# Fitting a nanobody to a prepilin-type protein

A tryptophan sits on a strand of this target, sharing its patch of surface with leucines and several glutamates. The target is a prepilin-type N-terminal cleavage/methylation domain-containing protein from *Fundicoccus ignavus*, possibly just one domain of it. Every structure and binding outcome here was predicted by a model, not measured.

Target sequence: MFTKPPNSKLGFTLYETLLTLLVSALIMHSMNMAVTSYHRVEETLRTDKFLEFQLFIKILSLELNAFESLEVSKGEIHLNSFSKSQKVIHANQKIYKTPGHQPYLYDVLDWQLTWSEPLLTVTVTFNNNQKFSATILTGD

Starting nanobody: EVQLQASGGGLVQAGGSLRLSCAASRSILFIKERGWYRQAPGKQRELVASIDSRGSTNYPDSVKGRFAISRDNAENTVYLQMNSLKPEDTAVYYCNTKTSKGREFWGQGTQVTVSS

Co-folded model of the target and the binder:
């Protein structure tokens, strides 16, 4: 119930004040939930690693064609050809080829390698806890 | 650099058996075919057994039924089981790997001597 201003200049009833505070609190809570939900979705989309993983697998698969032999040891891929010896390693949250420091992936927490000729299986866990796995065929 | 190490040769009496092994120091990529060849003094090197990437084997008539090639991909190793050996089987045996990229790798060879 509204109080008539007495003179028109005075405040609300206790009931109106309590209702206003309740409605305001509900609105603020709903807005906070909406803002929080928006930030979670935006962060997920910004940090998704699927395309980066797929590109890495494609590049690695193509680059294997330049080498004659492979060895998987201690979580590393050791690659040899007639003229060069290189390895693909995980260090400092990156996967890269060395020597030459050619980066493939960033934000890598861990990776796992399984080699069973002619199949190389690569599993990568990113900092956002996404985990992807792919198998590369090194033969016909 | 990949090296093929052939082993298991030696002296054996006619009718005996030997098993040759060929271990690669690293896994070879894009393998098309693996095989065993032999060369006796004064003769040309000849195919003894081959196995392709699908497991299909090939033998010349001179050894067919007596020799068997097999592989263990986990160990990067190819075997040649030689049974019913004859003096004419005396030779140096070489293992080889051929890739779909045209590269060939050869082992050092192991001597097999079959006495009467």
């Amino acid at each position: 119930m509204f109080t008539k201003p007495p003179n028109s200049k005075l405040g609300f009833t206790l009931y109106e004040t309590l209702l206003t505070l309740l409605v305001s609190a509900l609105i603020m809570h709903s807005m906070n939930m909406a803002v929080t939900s928006y930030h979670r979705v935006e962060e997920t989309l910004r940090t998704d690693k699927f395309l980066e993983f797929q590109l890495f697998i494609k590049i690695l698969s193509l680059e294997l064609n330049a080498f004659e032999s492979l060895e998987v040891s201690k979580g590393e891929i050791h690659l040899n050809s007639f003229s060069k010896s290189q390895k693909v390693i995980h260090a400092n949250q990156k996967i890269y080829k060395t020597p030459g420091h050619q980066p493939y992936l960033y934000d890598v927490l861990d990776w796992q390698l399984t080699w069973s000729e002619p199949l190389l299986t690569v599993t990568v866990t990113f900092n956002n806890n996404q985990k992807f796995s792919a198998t590369i065929l090194t033969g016909d | 650099e990949v090296q093929l190490q052939a082993s298991g040769g030696g002296l054996v009496q006619a009718g005996g058996s030997l098993r040759l092994s060929c271990a690669a120091s690293r896994s070879i990529l894009f393998i098309k075919e693996r095989g065993w060849y032999r060369q006796a003094p004064g003769k040309q090197r000849e195919l003894v057994a081959s196995i392709d990437s699908r497991g299909s084997t090939n033998y010349p008539d001179s050894v067919k039924g007596r020799f068997a090639i097999s592989r263990d991909n986990a160990e990067n190793t190819v075997y040649l089981q030689m049974n019913s050996l004859k003096p004419e089987d005396t030779a140096v045996y070489y293992c080889n790997t051929k890739t779909s990229k045209g590269r060939e790798f050869w082992g050092q060879g192991t001597q097999v001597t079959v006495s009467s």

Numbering runs sequentially along each chain, without an antibody scheme. All mutations are in the nanobody, and each variant was built on and compared with the best design so far.

## 1. p.Phe30Ile

Phe30, in the nanobody's CDR1, rested against target Leu64, Asn65 and Thr138, with a backbone hydrogen bond to Thr138. Isoleucine made binding much less likely, by the model. No reliable complex emerged, suggesting that a smaller, branched side chain could not replace the flat ring.

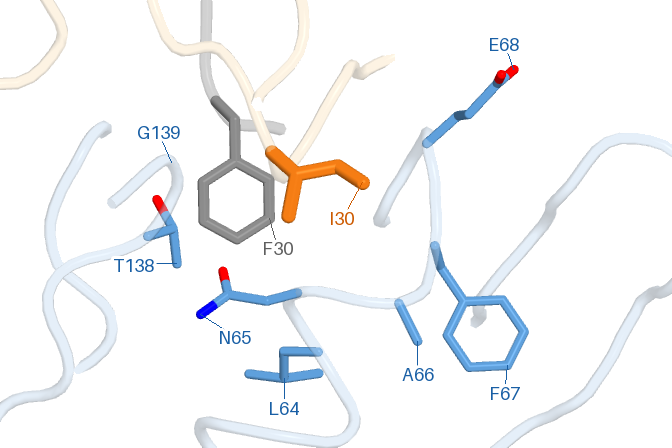
p.Phe30Ile near target Leu64, Asn65 and Thr138, with the old side chain gray, the new one orange and target residues blue. Here and below, any dashes link polar atoms that lie close in one sampled model; only those that persist from model to model count as bonds in the text.

## 2. p.Arg103Gly

Arg103, in CDR3, formed a salt bridge with target Glu68. The glycine variant was predicted to be about as likely to bind, and was not kept. Gly103 made no lasting contact, so the bridge seemed dispensable.

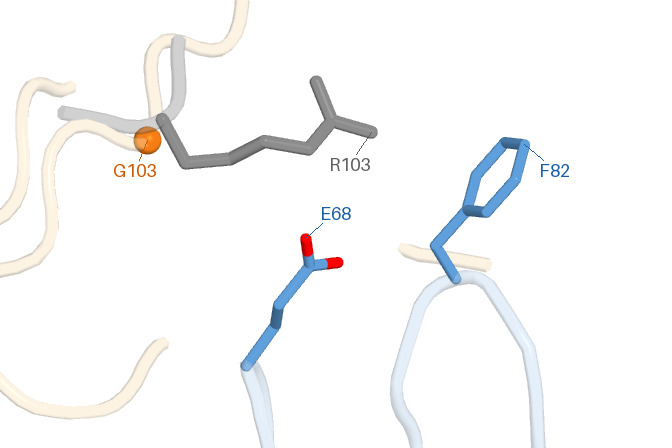
p.Arg103Gly beside target Glu68 and Phe82.

## 3. p.Ile28Leu, p.Leu29Arg and p.Phe30Glu

In CDR1, Ile28 only grazed the target, while Leu29 nestled among target Phe67, Glu68, Ser69, Leu70, Trp115 and Thr138, next to Phe30's site. The model judged this variant far less likely to bind and could not place it convincingly. Charging two hydrophobic contact positions was probably costly, though neither change was isolated.

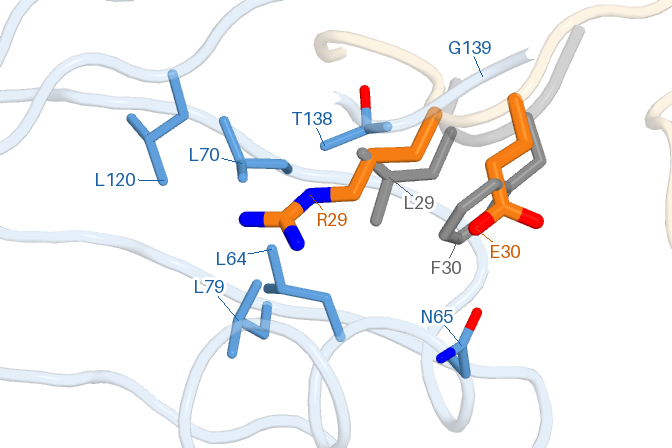
p.Leu29Arg and p.Phe30Glu overlaid on the earlier pose, near target Leu64, Leu70 and Thr138.

## 4. p.Leu29Asn

Besides contacting target Leu70 and Trp115, Leu29 shared a backbone hydrogen bond with target Glu68. With asparagine, the modelled chance of binding fell steeply, and the pose was uncertain. Asparagine is close to leucine in size, but its polar amide probably suited those greasy neighbors poorly.

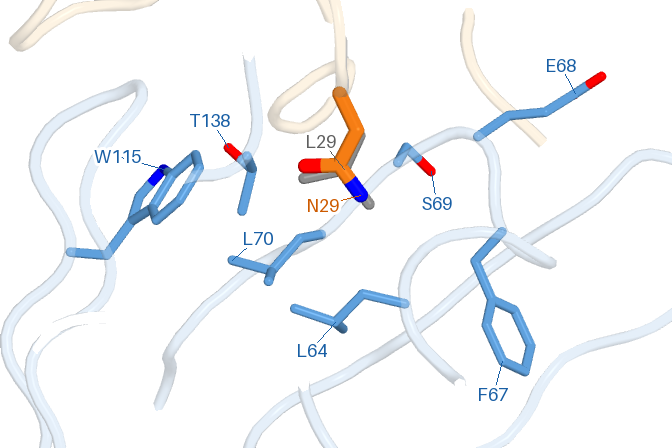
p.Leu29Asn overlaid on the earlier pose, among target Phe67, Leu70 and Trp115.

## 5. p.Phe30Trp

Phe30's ring lay against target Leu64, Asn65 and Thr138. The tryptophan variant was more likely to bind, by the model, and became the best design so far. Trp30 kept those contacts, reached target Gly139 and hydrogen-bonded to the backbone of target Leu64 and Phe67. A broader ring with an NH donor plausibly explained the gain.

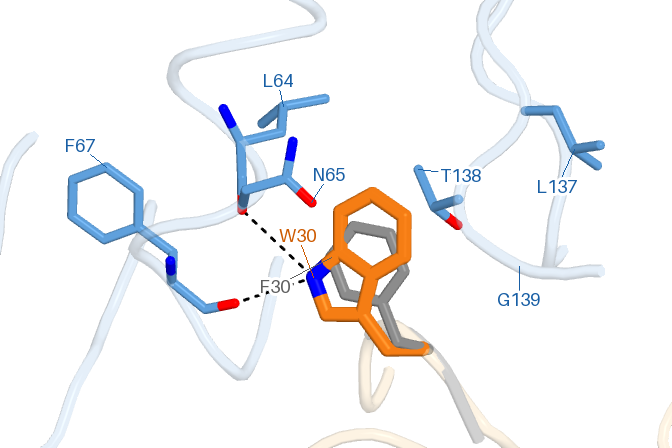
p.Phe30Trp beside target Leu64, Asn65, Phe67 and Gly139.

## 6. p.Leu29Val

Leu29 touched the target from Phe67 through Leu70, plus Trp115 and Thr138. Valine left the nanobody much less likely to bind in the prediction. Val29 retained the backbone bond to target Glu68 but lost target Phe67 and Ser69, and Trp30 lost its bond to Phe67. Being hydrophobic was apparently insufficient without leucine's reach.

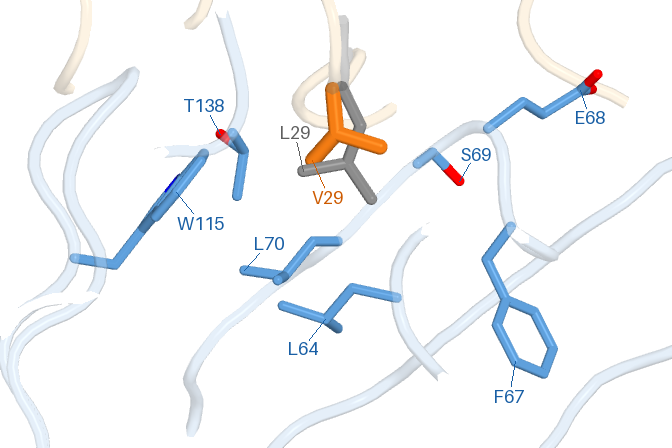
p.Leu29Val among target Phe67, Ser69, Leu70 and Trp115.

## 7. p.Ser27Gly

Ser27, in CDR1, leaned on target Trp115 and hydrogen-bonded to it, while its backbone paired with target Leu70. The model rated the glycine variant more likely to bind, and it was carried forward.

Gly27 kept only the backbone pairing. Nanobody framework residue Asn76 now bonded to target Trp115, and Asn73 exchanged its hydrogen bond with target Glu117 for one between their backbones. Removing the side chain may have let the framework settle closer.

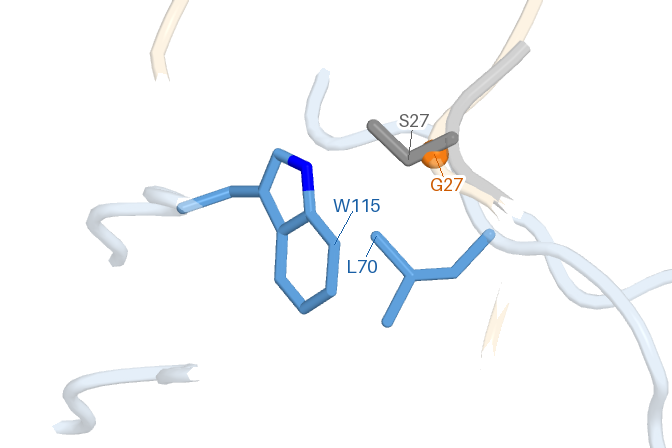
p.Ser27Gly beside target Leu70 and Trp115.

## 8. p.Leu29Thr, p.Trp30Gln and p.Arg103Lys

Leu29 and Trp30 together spanned target Leu64, Leu70 and Thr138, while Arg103 paired with target Glu68. Binding became far less likely, by the model, with no dependable pose. Since Arg103 had seemed expendable, the smaller, polar residues at 29 and 30 were the likelier cause.

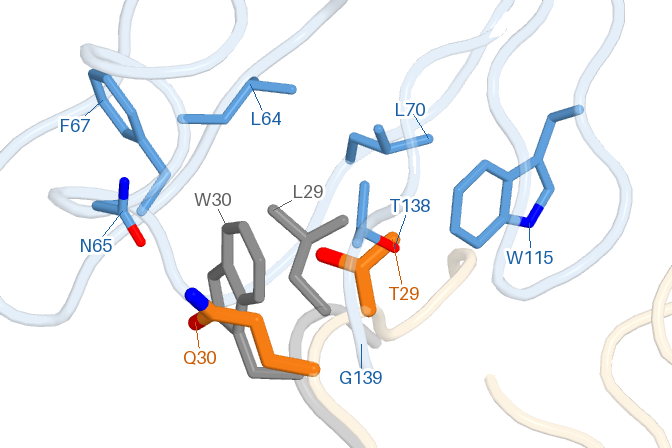
p.Leu29Thr and p.Trp30Gln overlaid on the earlier pose, near target Leu64, Leu70 and Trp115.

## 9. p.Arg26Lys, p.Trp30Tyr and p.Phe105Leu

Arg26, in CDR1, formed a salt bridge with target Glu71 and hydrogen bonds with target Ser69, Asn80 and the His78 backbone. Trp30 bonded to the target backbone, and CDR3's Phe105 touched target Glu68. This combination was predicted to be less likely to bind.

Lys26 only skimmed arginine's site, and Leu105 made no steady contact. Tyr30 bonded to target Asn65 but lacked tryptophan's bonds to target Leu64 and Phe67. Any of these losses could have contributed.

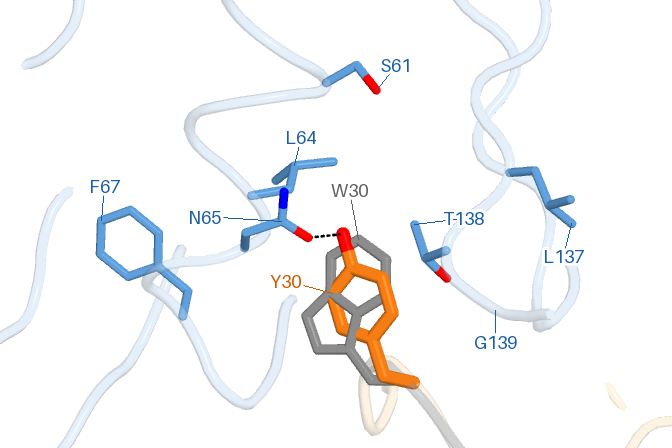
p.Trp30Tyr beside target Leu64, Asn65 and Phe67.

## 10. p.Ile31Val, p.Lys32Asn and p.Arg34Lys

In CDR1, Ile31 rested on target Glu117, Arg34 formed a salt bridge with it, and Lys32 had no stable partner. Together the mutations made binding more likely, by the model, and all were kept. Val31 and Lys34 preserved the Glu117 contacts, Asn32 stayed unengaged, and Trp30 lost its bond to target Leu64. These contacts did not explain the improvement.

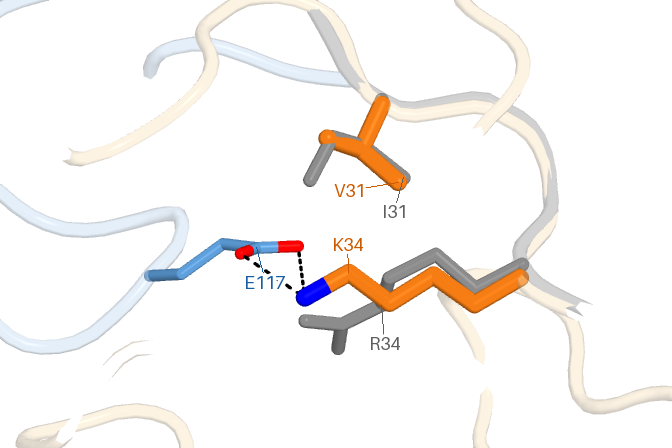
p.Ile31Val and p.Arg34Lys beside target Glu117.

## 11. p.Arg26Asp, p.Arg103Phe and p.Phe105Tyr

Arg26 and Arg103 paired with target Glu71 and Glu68 respectively, and Phe105 brushed Glu68. The model found this variant much less likely to bind and settled on no clear arrangement. Aspartate may have been repelled by target Glu71, although the CDR3 changes could also have mattered.

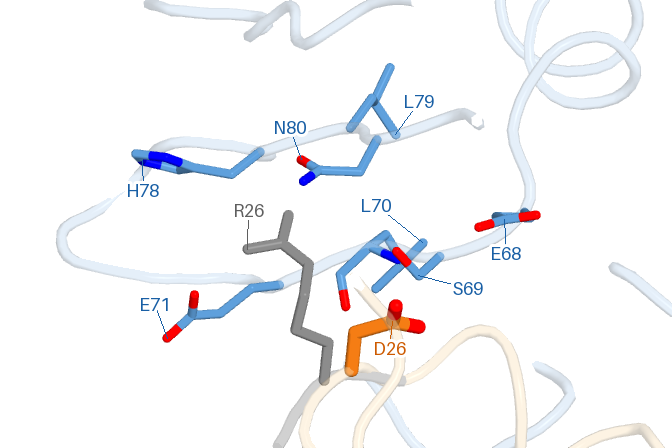
p.Arg26Asp overlaid on the earlier pose, near target Ser69, Glu71 and Asn80.

## 12. p.Arg26Gly, p.Ile28His and p.Lys34His

Arg26 held target Glu71, Lys34 held target Glu117, and Ile28 sat lightly near target Trp115. The predicted likelihood of binding dropped sharply, and the complex was poorly defined. Glycine has no side chain and histidine is mostly neutral, so both salt bridges were probably forfeited.

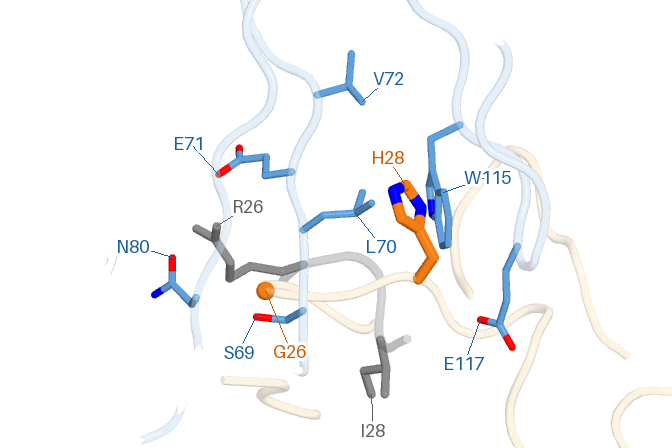
p.Arg26Gly and p.Ile28His overlaid on the earlier pose, near target Glu71, Trp115 and Glu117.

## 13. p.Arg26Ser, p.Val31Pro and p.Arg103Tyr

Arg26 reached target Glu71 and Asn80, Val31 touched target Glu117, and Arg103 met target Glu68. By the model, the result was far less likely to bind, with no trustworthy pose. Serine was probably too short for arginine's network, and proline may have distorted CDR1.

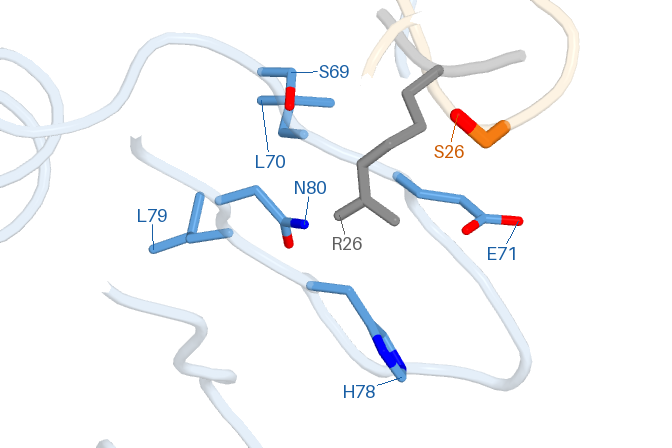
p.Arg26Ser overlaid on the earlier pose, near target Glu71, His78 and Asn80.

## 14. p.Ile28Leu, p.Leu29Phe and p.Phe105Val

Leu29 lay against target Leu70 and Trp115, while Ile28 and Phe105 made only glancing contact. This variant was much less likely to bind according to the model, which could not position it reliably. A rigid ring may have crowded leucine's site, though it was not tested alone.

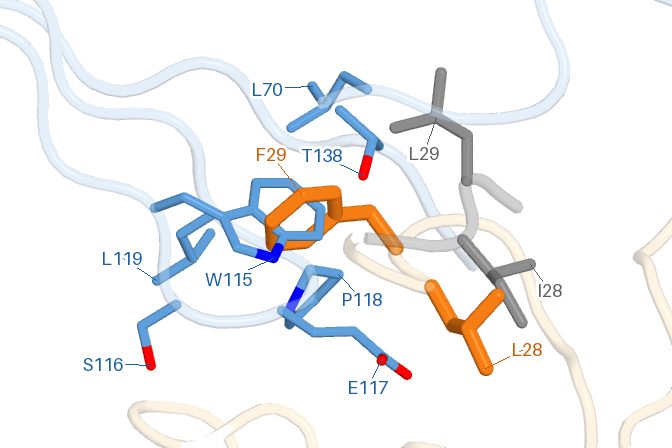
p.Leu29Phe and p.Ile28Leu overlaid on the earlier pose, near target Leu70, Trp115 and Glu117.

## 15. p.Leu29Arg, p.Ser53Ala and p.Phe105Tyr

Leu29 occupied its hydrophobic site, CDR2's Ser53 hydrogen-bonded to target Asp140, and Phe105 grazed target Glu68. The model made binding far less likely.

Arg29 bonded to target Asn65 and nearby backbone but left target Leu70 and Trp115, while Trp30 lost hold of target Leu64. Ala53 lost target Asp140, and Tyr105 bonded to target Glu68. The new polar contacts apparently could not repay the lost packing.

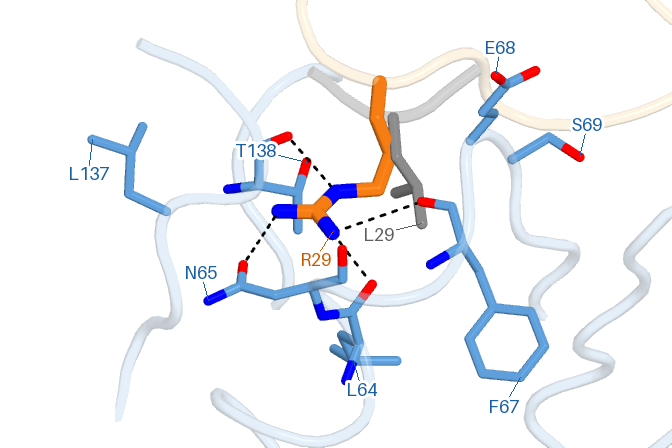
p.Leu29Arg beside target Leu64, Asn65, Phe67 and Thr138.

## 16. p.Arg26Asn, p.Val31Ala and p.Lys34His

Arg26 engaged target Glu71, while Val31 and Lys34 met target Glu117. With these replaced, binding was predicted to be much less likely, and no credible pose appeared. Losing positive charge opposite both glutamates was a plausible cause.

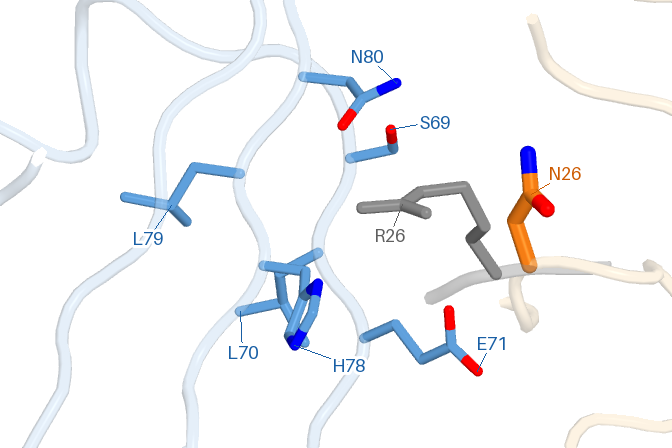
p.Arg26Asn overlaid on the earlier pose, near target Ser69, Glu71 and Asn80.

## 17. p.Arg26Asp, p.Arg103Ile and p.Phe105Arg

Arg26 paired with target Glu71, and Arg103 and Phe105 faced target Glu68. The variant came out far less likely to bind in the model, and its placement was doubtful. As in variant 11, an acid facing Glu71 was a suspect, but was not isolated.

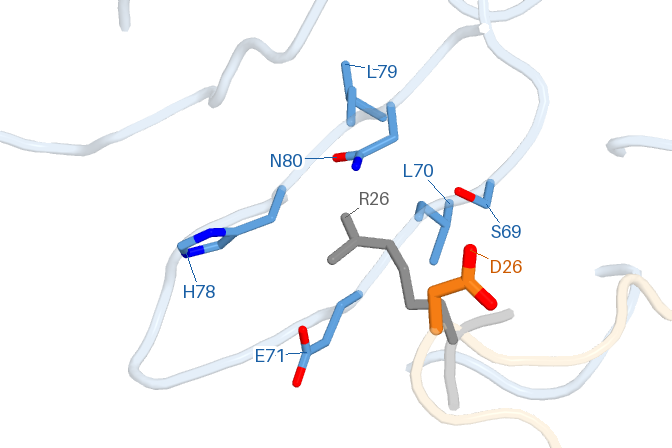
p.Arg26Asp overlaid on the earlier pose, near target Glu71, His78 and Asn80.

## What this target wants

The overall best was variant 10, carrying p.Ser27Gly, p.Phe30Trp, p.Ile31Val, p.Lys32Asn and p.Arg34Lys. By the model, it was far more likely to bind than the starting nanobody, with a confidently predicted interface.

Final nanobody: EVQLQASGGGLVQAGGSLRLSCAASRGILWVNEKGWYRQAPGKQRELVASIDSRGSTNYPDSVKGRFAISRDNAENTVYLQMNSLKPEDTAVYYCNTKTSKGREFWGQGTQVTVSS

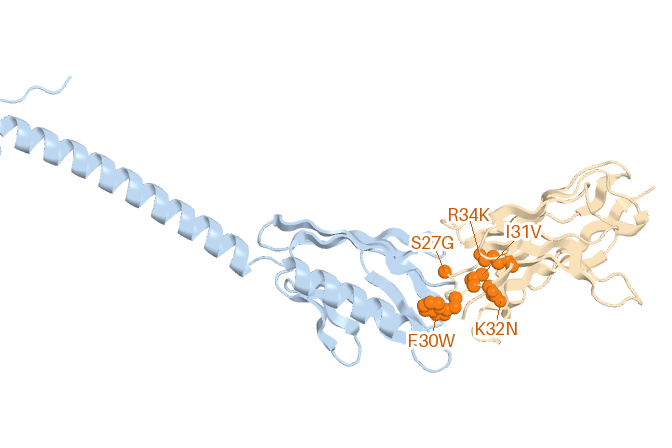
The final complex, with the target pale blue, the nanobody pale orange and side chains that differ from the start as orange spheres.

The predictions favored an interface carried by CDR1. Position 29 needed leucine against target Leu70 and Trp115, and position 30 did best with tryptophan, combining a broad ring with hydrogen bonding to the target backbone. Glycine beat serine at 27, keeping the backbone pairing with target Leu70.

The model also appeared to favor arginine at 26 opposite target Glu71, and a positive charge at 34 opposite target Glu117, though neither position was changed alone. Arg103's salt bridge seemed optional. The predictions argued against shorter, polar or charged residues at 29, a smaller nonaromatic residue at 30, and, more tentatively, a ring at 29 or a short or acidic side chain at 26.